# Antibody side chains at a carp CARD surface

The target is a CARD domain-containing protein from common carp, Cyprinus carpio. The site is largely helical and rich in acidic residues, with hydrophobic side chains among them. The binder is an antibody Fv.

Target sequence: MASTQQSAQEFLGNGHNLLTGSHLNCDPVIEALNQCKFFKTEDLNSIESADITQDKIKIILDLVISKGEEACYKFLKILDKKR

Starting Fv: VH: QVQLQQSGPGLVKPSGTLSLTCAVSGASIDNGARYSWVRQSPGRGLEWIGGIPAFLRIVYSPSLKSRVTMSVDQPKNQFSLHLTSVTAADTAVYYCARRKDGVAYWGQGTLVTVSS VL: DIQLTQSPSSLSVSVGDRVTITCRASQAIKNTLAWYQQKPGKAPKLLLYAASHLASGVPSRFSGSGSGTDFTLTISSLQPEDFATYYCQHYSAYVFFGGGTKVEIK

Here is the predicted structure of the unmutated complex.
Amino acid sequence: MASTQQSAQEFLGNGHNLLTGSHLNCDPVIEALNQCKFFKTEDLNSIESADITQDKIKIILDLVISKGEEACYKFLKILDKKR
Amino acid sequence: QVQLQQSGPGLVKPSGTLSLTCAVSGASIDNGARYSWVRQSPGRGLEWIGGIPAFLRIVYSPSLKSRVTMSVDQPKNQFSLHLTSVTAADTAVYYCARRKDGVAYWGQGTLVTVSS
Amino acid sequence: DIQLTQSPSSLSVSVGDRVTITCRASQAIKNTLAWYQQKPGKAPKLLLYAASHLASGVPSRFSGSGSGTDFTLTISSLQPEDFATYYCQHYSAYVFFGGGTKVEIK
């Protein structure tokens, strides 16, 4: 009852549609992926095979969310550093 | 608009190194596009040499990876190809290419001849 | 690793004909397949990506279909400027090209 912190996973899940549907600059997301070591080769192949920038963003967010709270937190830290 | 301008010598001696550069204008090279080097020998089809599928990550064709290197010069907005130990079989037209969001741009092509 | 087999290797056709070219992948690749057109002495030109999506500026007489291993490029009514060689391409971290299909005047 003392903590009301929103988890990183909940934050990304709640913002998913807005982030993927907006005309966001993809550079921070791409740079975060370049620094990230938790994506497997299959994950990278999925992202790299997408043709449209918004689809790449959707795939990245879906993958990060699916990997759990630690992955989401690390991803958000990388994005915050690029601000 | 985006343009790709190739530069580099068109004649290389056997056992030498083929070196080509692709200068990109109208877009930053680090914006998630797919970049490639592709070649085509006379009477043959297209052969992918290597590229950057995204994120400036360099990947080489398995058949050429022992002889090929690529590099990116972000300040100059360029990417380059080096193919070592060339033989007559490496004589081809070499292209650089960029693809993003359903739009593709190609360099003008460079005929590289391997001959004494 | 992945081989793309195009058929036919060439065909002779007339203006106005419906043209169908096939590309078969040696393993399933979902929809990560593009089609290129190339005329002699020129760089290839992107026609379609993601199997069926028309690239910018490409006439609607070009269409694509397929998923998995079997893909087709269709030209609904061939025009004089469509005589060219057509290549399919699979793209992931690696890139593979088909052997090409030469479309020539009968």

All structures and outcomes here are computed, and none has been tested experimentally. Numbering is sequential along each chain, not by an antibody scheme. H: and L: mark the heavy and light chains, and unprefixed numbered residues belong to the target. Each variant is compared with the parent, the best design so far.

## H:p.Pro53Asp, H:p.Phe55Tyr and L:p.Tyr49Val

In CDR-H2, H:Pro53 rests against Glu48, and H:Phe55 against Ile30, Leu33, Asn34 and Ile47. The framework residue L:Tyr49 covers Asp51 and Ile52. Together, the changes are predicted to destabilize the complex.

H:Tyr55 moves toward Leu44 and Glu48, while L:Val49 keeps the old partners. H:Asp53 puts a carboxylate beside Glu48, which loses its salt bridge with H:Arg57. Repulsion is a plausible cause, though it is not isolated.

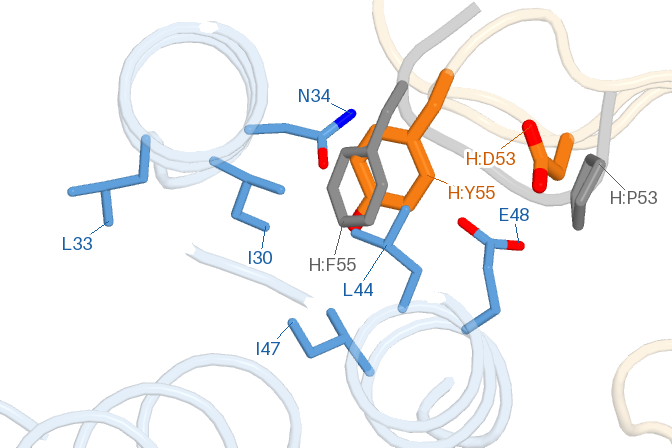
H:p.Phe55Tyr and H:p.Pro53Asp near Ile30, Ile47 and Glu48, with old side chains gray, new ones orange and target residues blue. The close-ups each come from a single predicted structure, whose polar contacts are dashed; the text counts only contacts that most of the models share.

## H:p.Ala54Met

H:Ala54, in CDR-H2, only grazes Glu48 and Lys56. The model says methionine leaves the interface about as strong. It reaches Ile30, Ile47, Glu48 and Lys56, but the cost of ordering a flexible side chain may offset that packing.

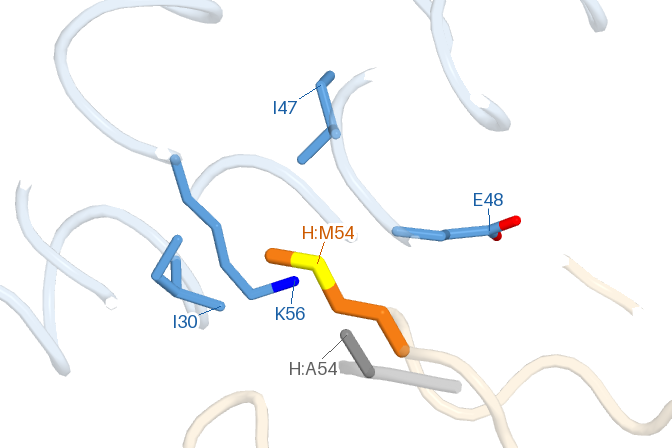
H:p.Ala54Met with target Ile30, Ile47, Glu48 and Lys56.

## L:p.Tyr91Thr

L:Tyr91, in CDR-L3, lies against Asp51 and hydrogen-bonds to it. Predicted affinity after the change is essentially unchanged. Threonine keeps the hydrogen bond and H:Lys100 gains a salt bridge with Asp27, so the ring appears dispensable.

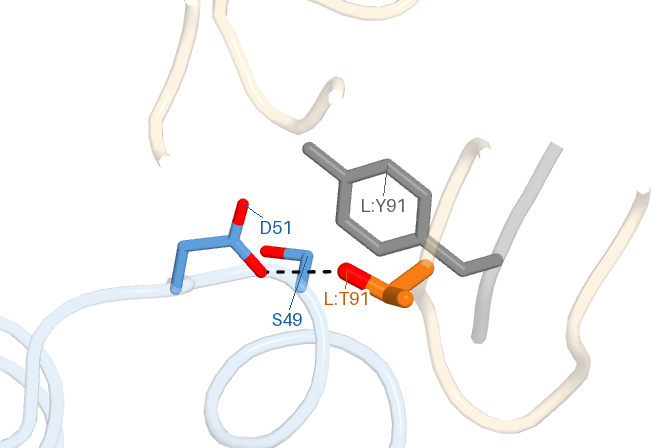
L:p.Tyr91Thr beside target Ser49 and Asp51.

## H:p.Asp30His, H:p.Asp101Tyr and L:p.Tyr91Gln

H:Asp30, in CDR-H1, sits near the like-charged Glu31. H:Asp101, in CDR-H3, hydrogen-bonds to Thr53 and, backbone to backbone, to Asp51, the partner of L:Tyr91. The computed complex is less stable with these changes.

The pose shifts, with H:Tyr101 lying along Asp51, Ile52 and Thr53 and hydrogen-bonding to Lys56. H:His30 has no lasting contact, L:Gln91 has little, and H:Arg57 loses its salt bridge. The new packing probably fails to repay the lost polar bonds.

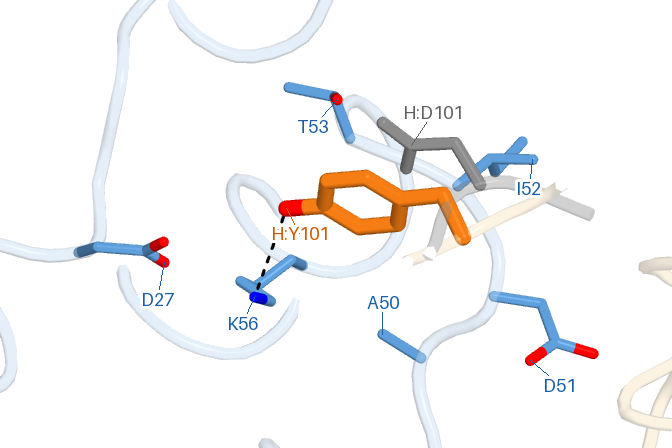
H:p.Asp101Tyr with target Asp51, Ile52, Thr53 and Lys56.

## L:p.Ala50Pro

L:Ala50, in CDR-L2, just brushes Asp51. The model says proline weakens the interface. It makes no lasting contact, and L:Tyr91 loses its hydrogen bond to Asp51. Proline's constrained backbone may disturb the neighbouring residues.

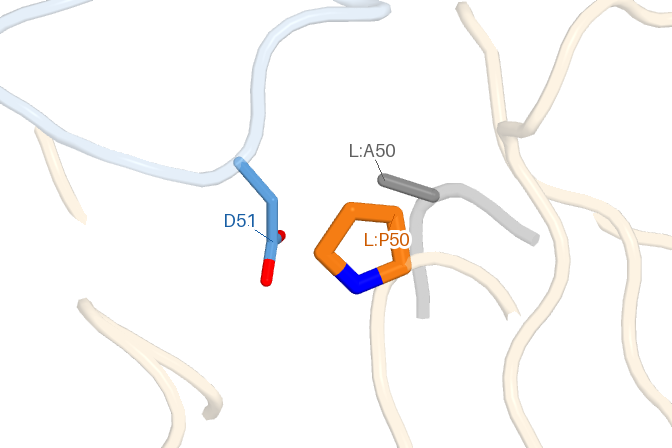
L:p.Ala50Pro beside target Asp51.

## H:p.Gly32Phe

H:Gly32, in CDR-H1, makes only glancing contact with Ile30 and Lys56. Predicted affinity improves with phenylalanine, and this variant becomes the parent.

The ring settles against Asp27, Thr53, Lys56 and Ile57, while H:Asn31 gains a hydrogen bond to the Asp27 backbone. H:Asp30 is also no longer close to Glu31. The likely benefit is burial of surface that glycine leaves uncovered.

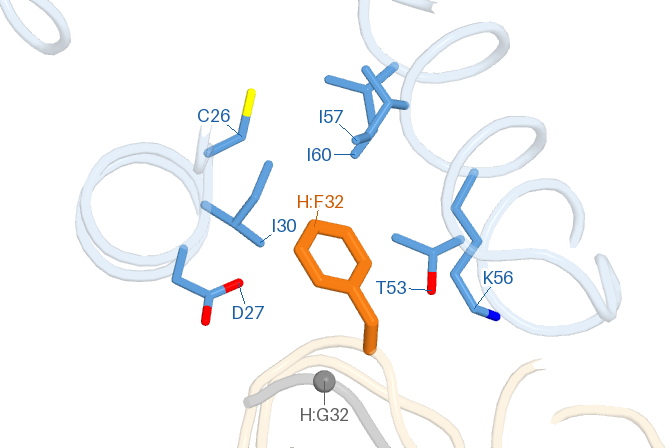
H:p.Gly32Phe among target Asp27, Thr53, Lys56 and Ile57.

## H:p.Phe55Arg

In the new parent, H:Phe55 contacts Ile30, Ile47 and Glu48. Arginine is predicted to destabilize the complex severely. It forms a salt bridge with Glu48 but abandons both isoleucines, and the H:Asn31 hydrogen bond goes too. Even on this acidic surface, an ion pair seems a poor exchange for hydrophobic packing.

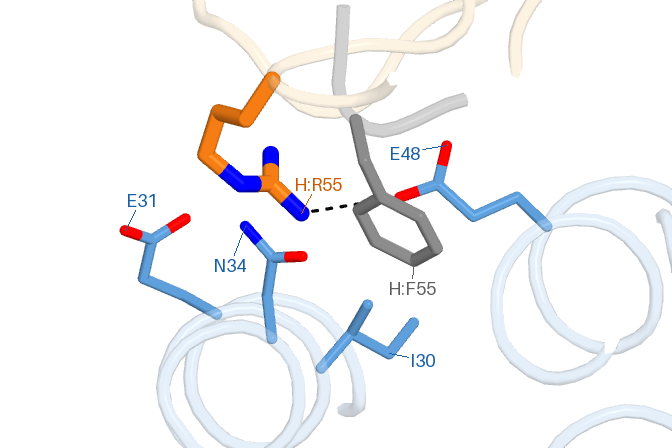
H:p.Phe55Arg near target Ile30 and Glu48, with the old binder laid onto the new pose.

## H:p.Asp30Ser, H:p.Arg99Ser and H:p.Asp101Thr

H:Asp30 now just skims Asp27. In CDR-H3, H:Arg99 forms a salt bridge with Asp51, and H:Asp101 engages Asp51, Ile52 and Thr53. The model says these changes greatly weaken the interface.

No reliable pose emerges, so new contacts cannot be read. Losing the CDR-H3 hold on the Asp51 loop is a reasonable suspicion, but no single change can be blamed.

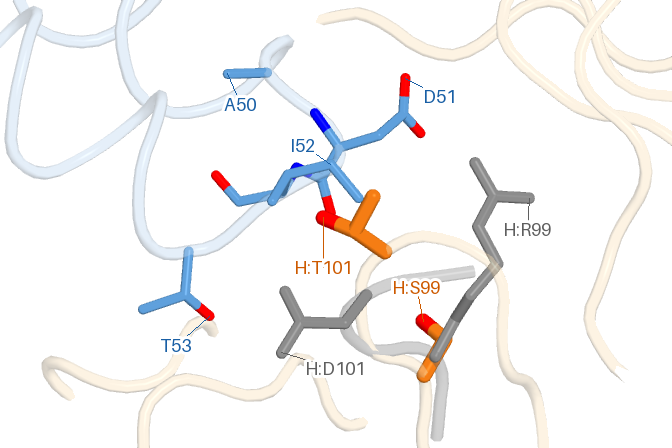
H:p.Asp101Thr and H:p.Arg99Ser near target Asp51, Ile52 and Thr53, with the variant laid onto the earlier design's pose.

## H:p.Ala54Tyr

H:Ala54 now sits against Glu48. With tyrosine, predicted affinity is reduced. The ring adds contacts with Leu44 and Ile47, which does not explain the loss. Perhaps it fits awkwardly in this particular pose.

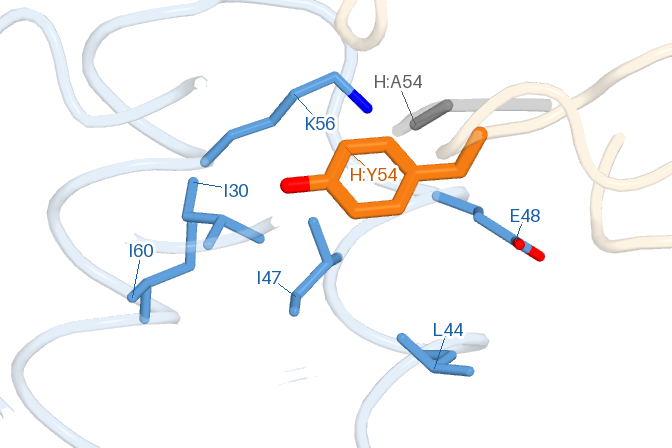
H:p.Ala54Tyr with target Leu44, Ile47 and Glu48.

## H:p.Phe32Ile, H:p.Phe55Leu and L:p.Tyr91Glu

H:Phe32 covers Asp27, Thr53, Lys56 and Ile57, H:Phe55 meets Ile30, Ile47 and Glu48, and L:Tyr91 bonds to Asp51. The computed stability of the complex stays about the same.

H:Ile32 contacts Ile30, Thr53 and Lys56. H:Leu55 contacts Phe39 and Ile47, and its backbone bonds to Asn34. L:Glu91 brings like charge close to Asp51. Aliphatic side chains can apparently stand in for the heavy-chain rings, though gains and losses may be cancelling.

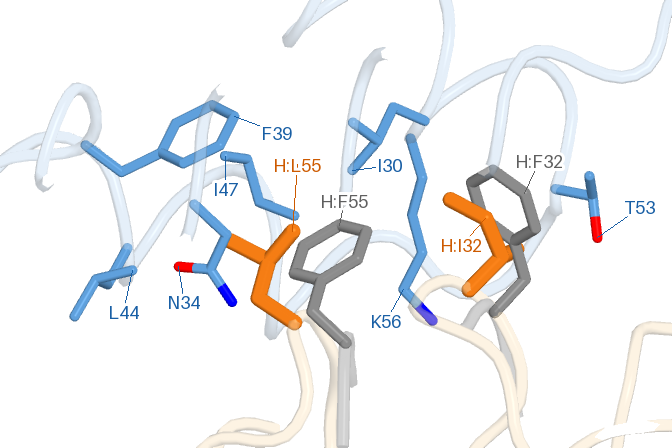
H:p.Phe32Ile and H:p.Phe55Leu with target Ile30, Phe39, Ile47 and Lys56.

## H:p.Phe32Tyr

This change adds a hydroxyl to the ring lying against Asp27, Thr53, Lys56 and Ile57. The model says interface strength is largely preserved. H:Tyr32 trades Asp27 for Ile30 and makes no hydrogen bond of its own, suggesting that bulk matters more than the hydroxyl.

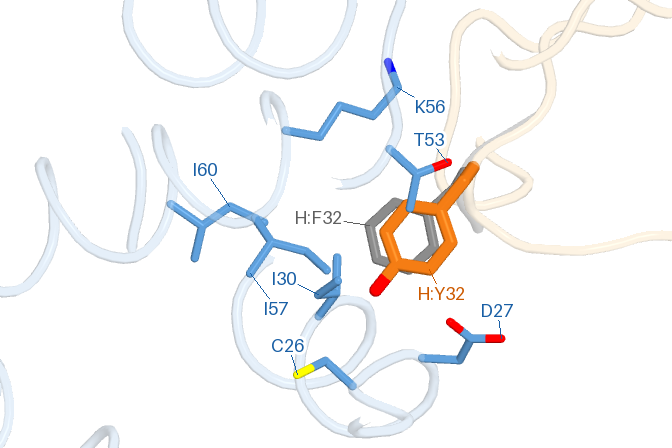
H:p.Phe32Tyr among target Ile30, Thr53, Lys56 and Ile57.

## H:p.Arg34Gln, L:p.Tyr91Phe and L:p.Ala93Ile

H:Arg34, in CDR-H1, hydrogen-bonds to the Glu48 backbone. L:Tyr91 bonds to Asp51, and L:Ala93 lightly touches Asn45 and Glu48. Predicted affinity falls sharply.

H:Gln34 bonds to Asp51 instead, L:Phe91 keeps only its packing, and L:Ile93 presses against Asn45 and Glu48. H:Asp101 loses its backbone bond to Asp51. Removing a positive charge near these acids may be costly, but that change is not tested alone.

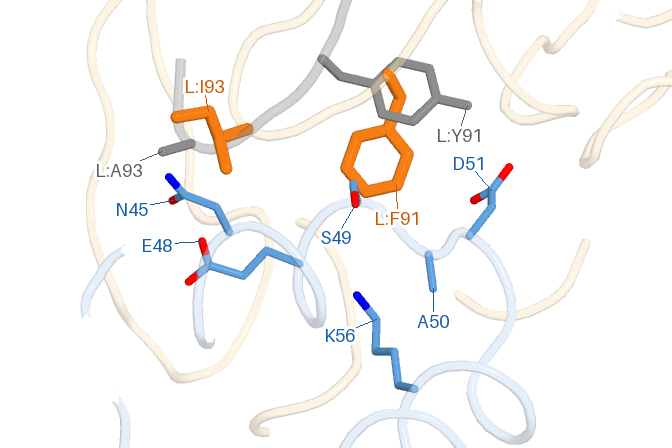
L:p.Tyr91Phe and L:p.Ala93Ile near target Asn45, Glu48 and Asp51.

## H:p.Ala54Tyr, L:p.Tyr49Ser and L:p.Tyr91Ser

H:Ala54 contacts Glu48, while both light-chain tyrosines lie against Asp51, with L:Tyr49 also reaching Ile52. The combination is predicted to stabilize the complex and becomes the parent.

The pose shifts. H:Tyr54 now meets Ile30 and hydrogen-bonds to Lys56 and, through its own backbone, to Glu48. H:Arg34 gains a salt bridge with Asp51, and H:Phe32 moves from Thr53 and Lys56 toward Glu31. L:Ser49 still touches Asp51, whereas L:Ser91 only grazes Ser49.

Since H:Tyr54 alone is unfavorable, the serines evidently matter, perhaps by making room for a pose that suits it.

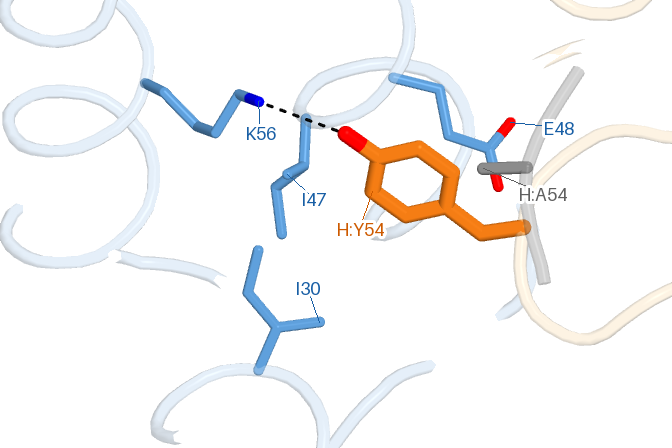
H:p.Ala54Tyr with target Ile30, Glu48 and Lys56, with the old binder laid onto the new pose.

## H:p.Phe32His

H:Phe32 now lies across Asp27, Ile30 and Glu31. The model says histidine makes little difference to the interface. It keeps that packing and hydrogen-bonds to Glu31 and the Asp27 backbone. Those bonds may merely repay the cost of shedding water from a polar ring.

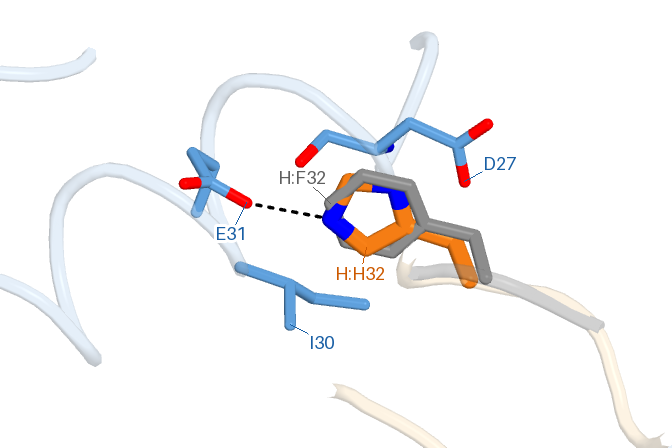
H:p.Phe32His beside target Asp27, Ile30 and Glu31.

## H:p.Pro53Gly, L:p.Lys30Gly and L:p.Ser92Tyr

H:Pro53 now only brushes Glu48, L:Lys30 in CDR-L1 has no lasting contact, and L:Ser92 in CDR-L3 just reaches Asn45. Predicted affinity improves, and all three changes are carried forward.

L:Tyr92 lies along Glu42, Asn45, Ser46 and Ser49, hydrogen-bonding to Glu42 and Ser46. H:Arg34 switches its salt bridge from Asp51 to Glu48. The tyrosine's coverage of this polar helix is the most visible gain, but the glycines, which add no contacts, could help indirectly.

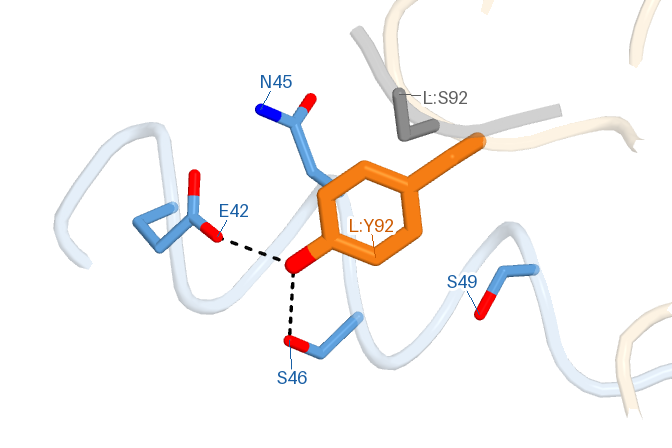
L:p.Ser92Tyr with target Glu42, Asn45, Ser46 and Ser49.

## H:p.Tyr54Asp, H:p.Arg57His and H:p.Asp101Glu

H:Tyr54 engages Ile30, Glu48 and Lys56. H:Arg57, in CDR-H2, forms a salt bridge with Glu48, and H:Asp101 now forms one with Lys56. The computed complex is far less stable with these changes.

The pose shifts, and H:Asp54 pairs with Lys56 but sits close to Glu48. H:His57 touches Leu44 and makes no salt bridge, while H:Glu101 bonds to Asp51 and Thr53. Bringing an acid to Glu48 while withdrawing a countercharge probably contributes to the loss.

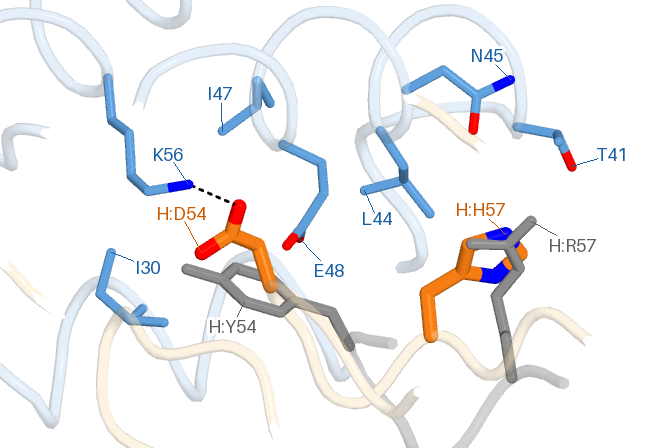
H:p.Tyr54Asp and H:p.Arg57His near target Leu44, Glu48 and Lys56.

## The resulting design

The best design carries H:p.Gly32Phe, H:p.Pro53Gly, H:p.Ala54Tyr, L:p.Lys30Gly, L:p.Tyr49Ser, L:p.Tyr91Ser and L:p.Ser92Tyr. Its interface is confidently modelled, and its predicted binding is far better than that of the starting Fv.

Final Fv: VH: QVQLQQSGPGLVKPSGTLSLTCAVSGASIDNFARYSWVRQSPGRGLEWIGGIGYFLRIVYSPSLKSRVTMSVDQPKNQFSLHLTSVTAADTAVYYCARRKDGVAYWGQGTLVTVSS VL: DIQLTQSPSSLSVSVGDRVTITCRASQAIGNTLAWYQQKPGKAPKLLLSAASHLASGVPSRFSGSGSGTDFTLTISSLQPEDFATYYCQHSYAYVFFGGGTKVEIK

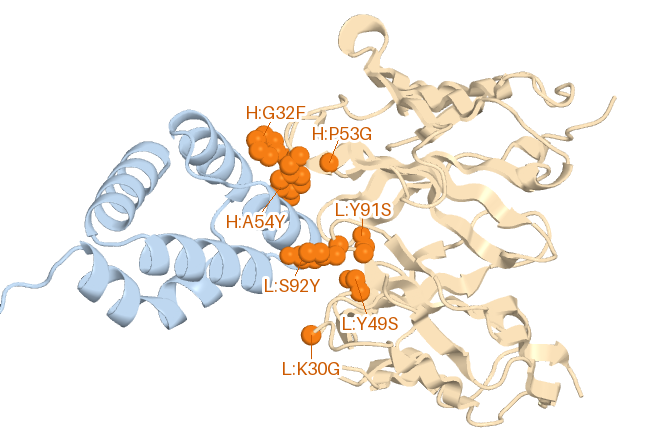
The whole final complex, with the target pale blue, the binder pale orange and side chains that differ from the start as orange spheres.

## What this target wants

The predictions favor bulky side chains around Ile30. H:32 does better with phenylalanine than with glycine, and tyrosine or histidine serves about equally. H:55 suits a hydrophobic residue such as phenylalanine, with leucine tolerated in combination. Tyrosine at H:54 pays off only in company, here with serines at L:49 and L:91. Tyrosine at L:92 covers the helix from Glu42 to Ser49, although its contribution is not isolated.

Around this packing, the favored design matches charges. H:Arg34 and H:Arg57 pair with Glu48, H:Arg99 with Asp51, H:Lys100 with Asp27, and H:Asp101 with Lys56. The H:Gly102 backbone also holds Asp51.

The predictions argue against arginine at H:55 and proline at L:50. Less certainly, because the changes come in groups, they disfavor acids at H:53 or H:54 beside Glu48, and replacing H:Arg34, H:Arg57, H:Arg99 or H:Asp101. Extra contacts alone do not ensure a better prediction, so each side chain needs judging in its own pose.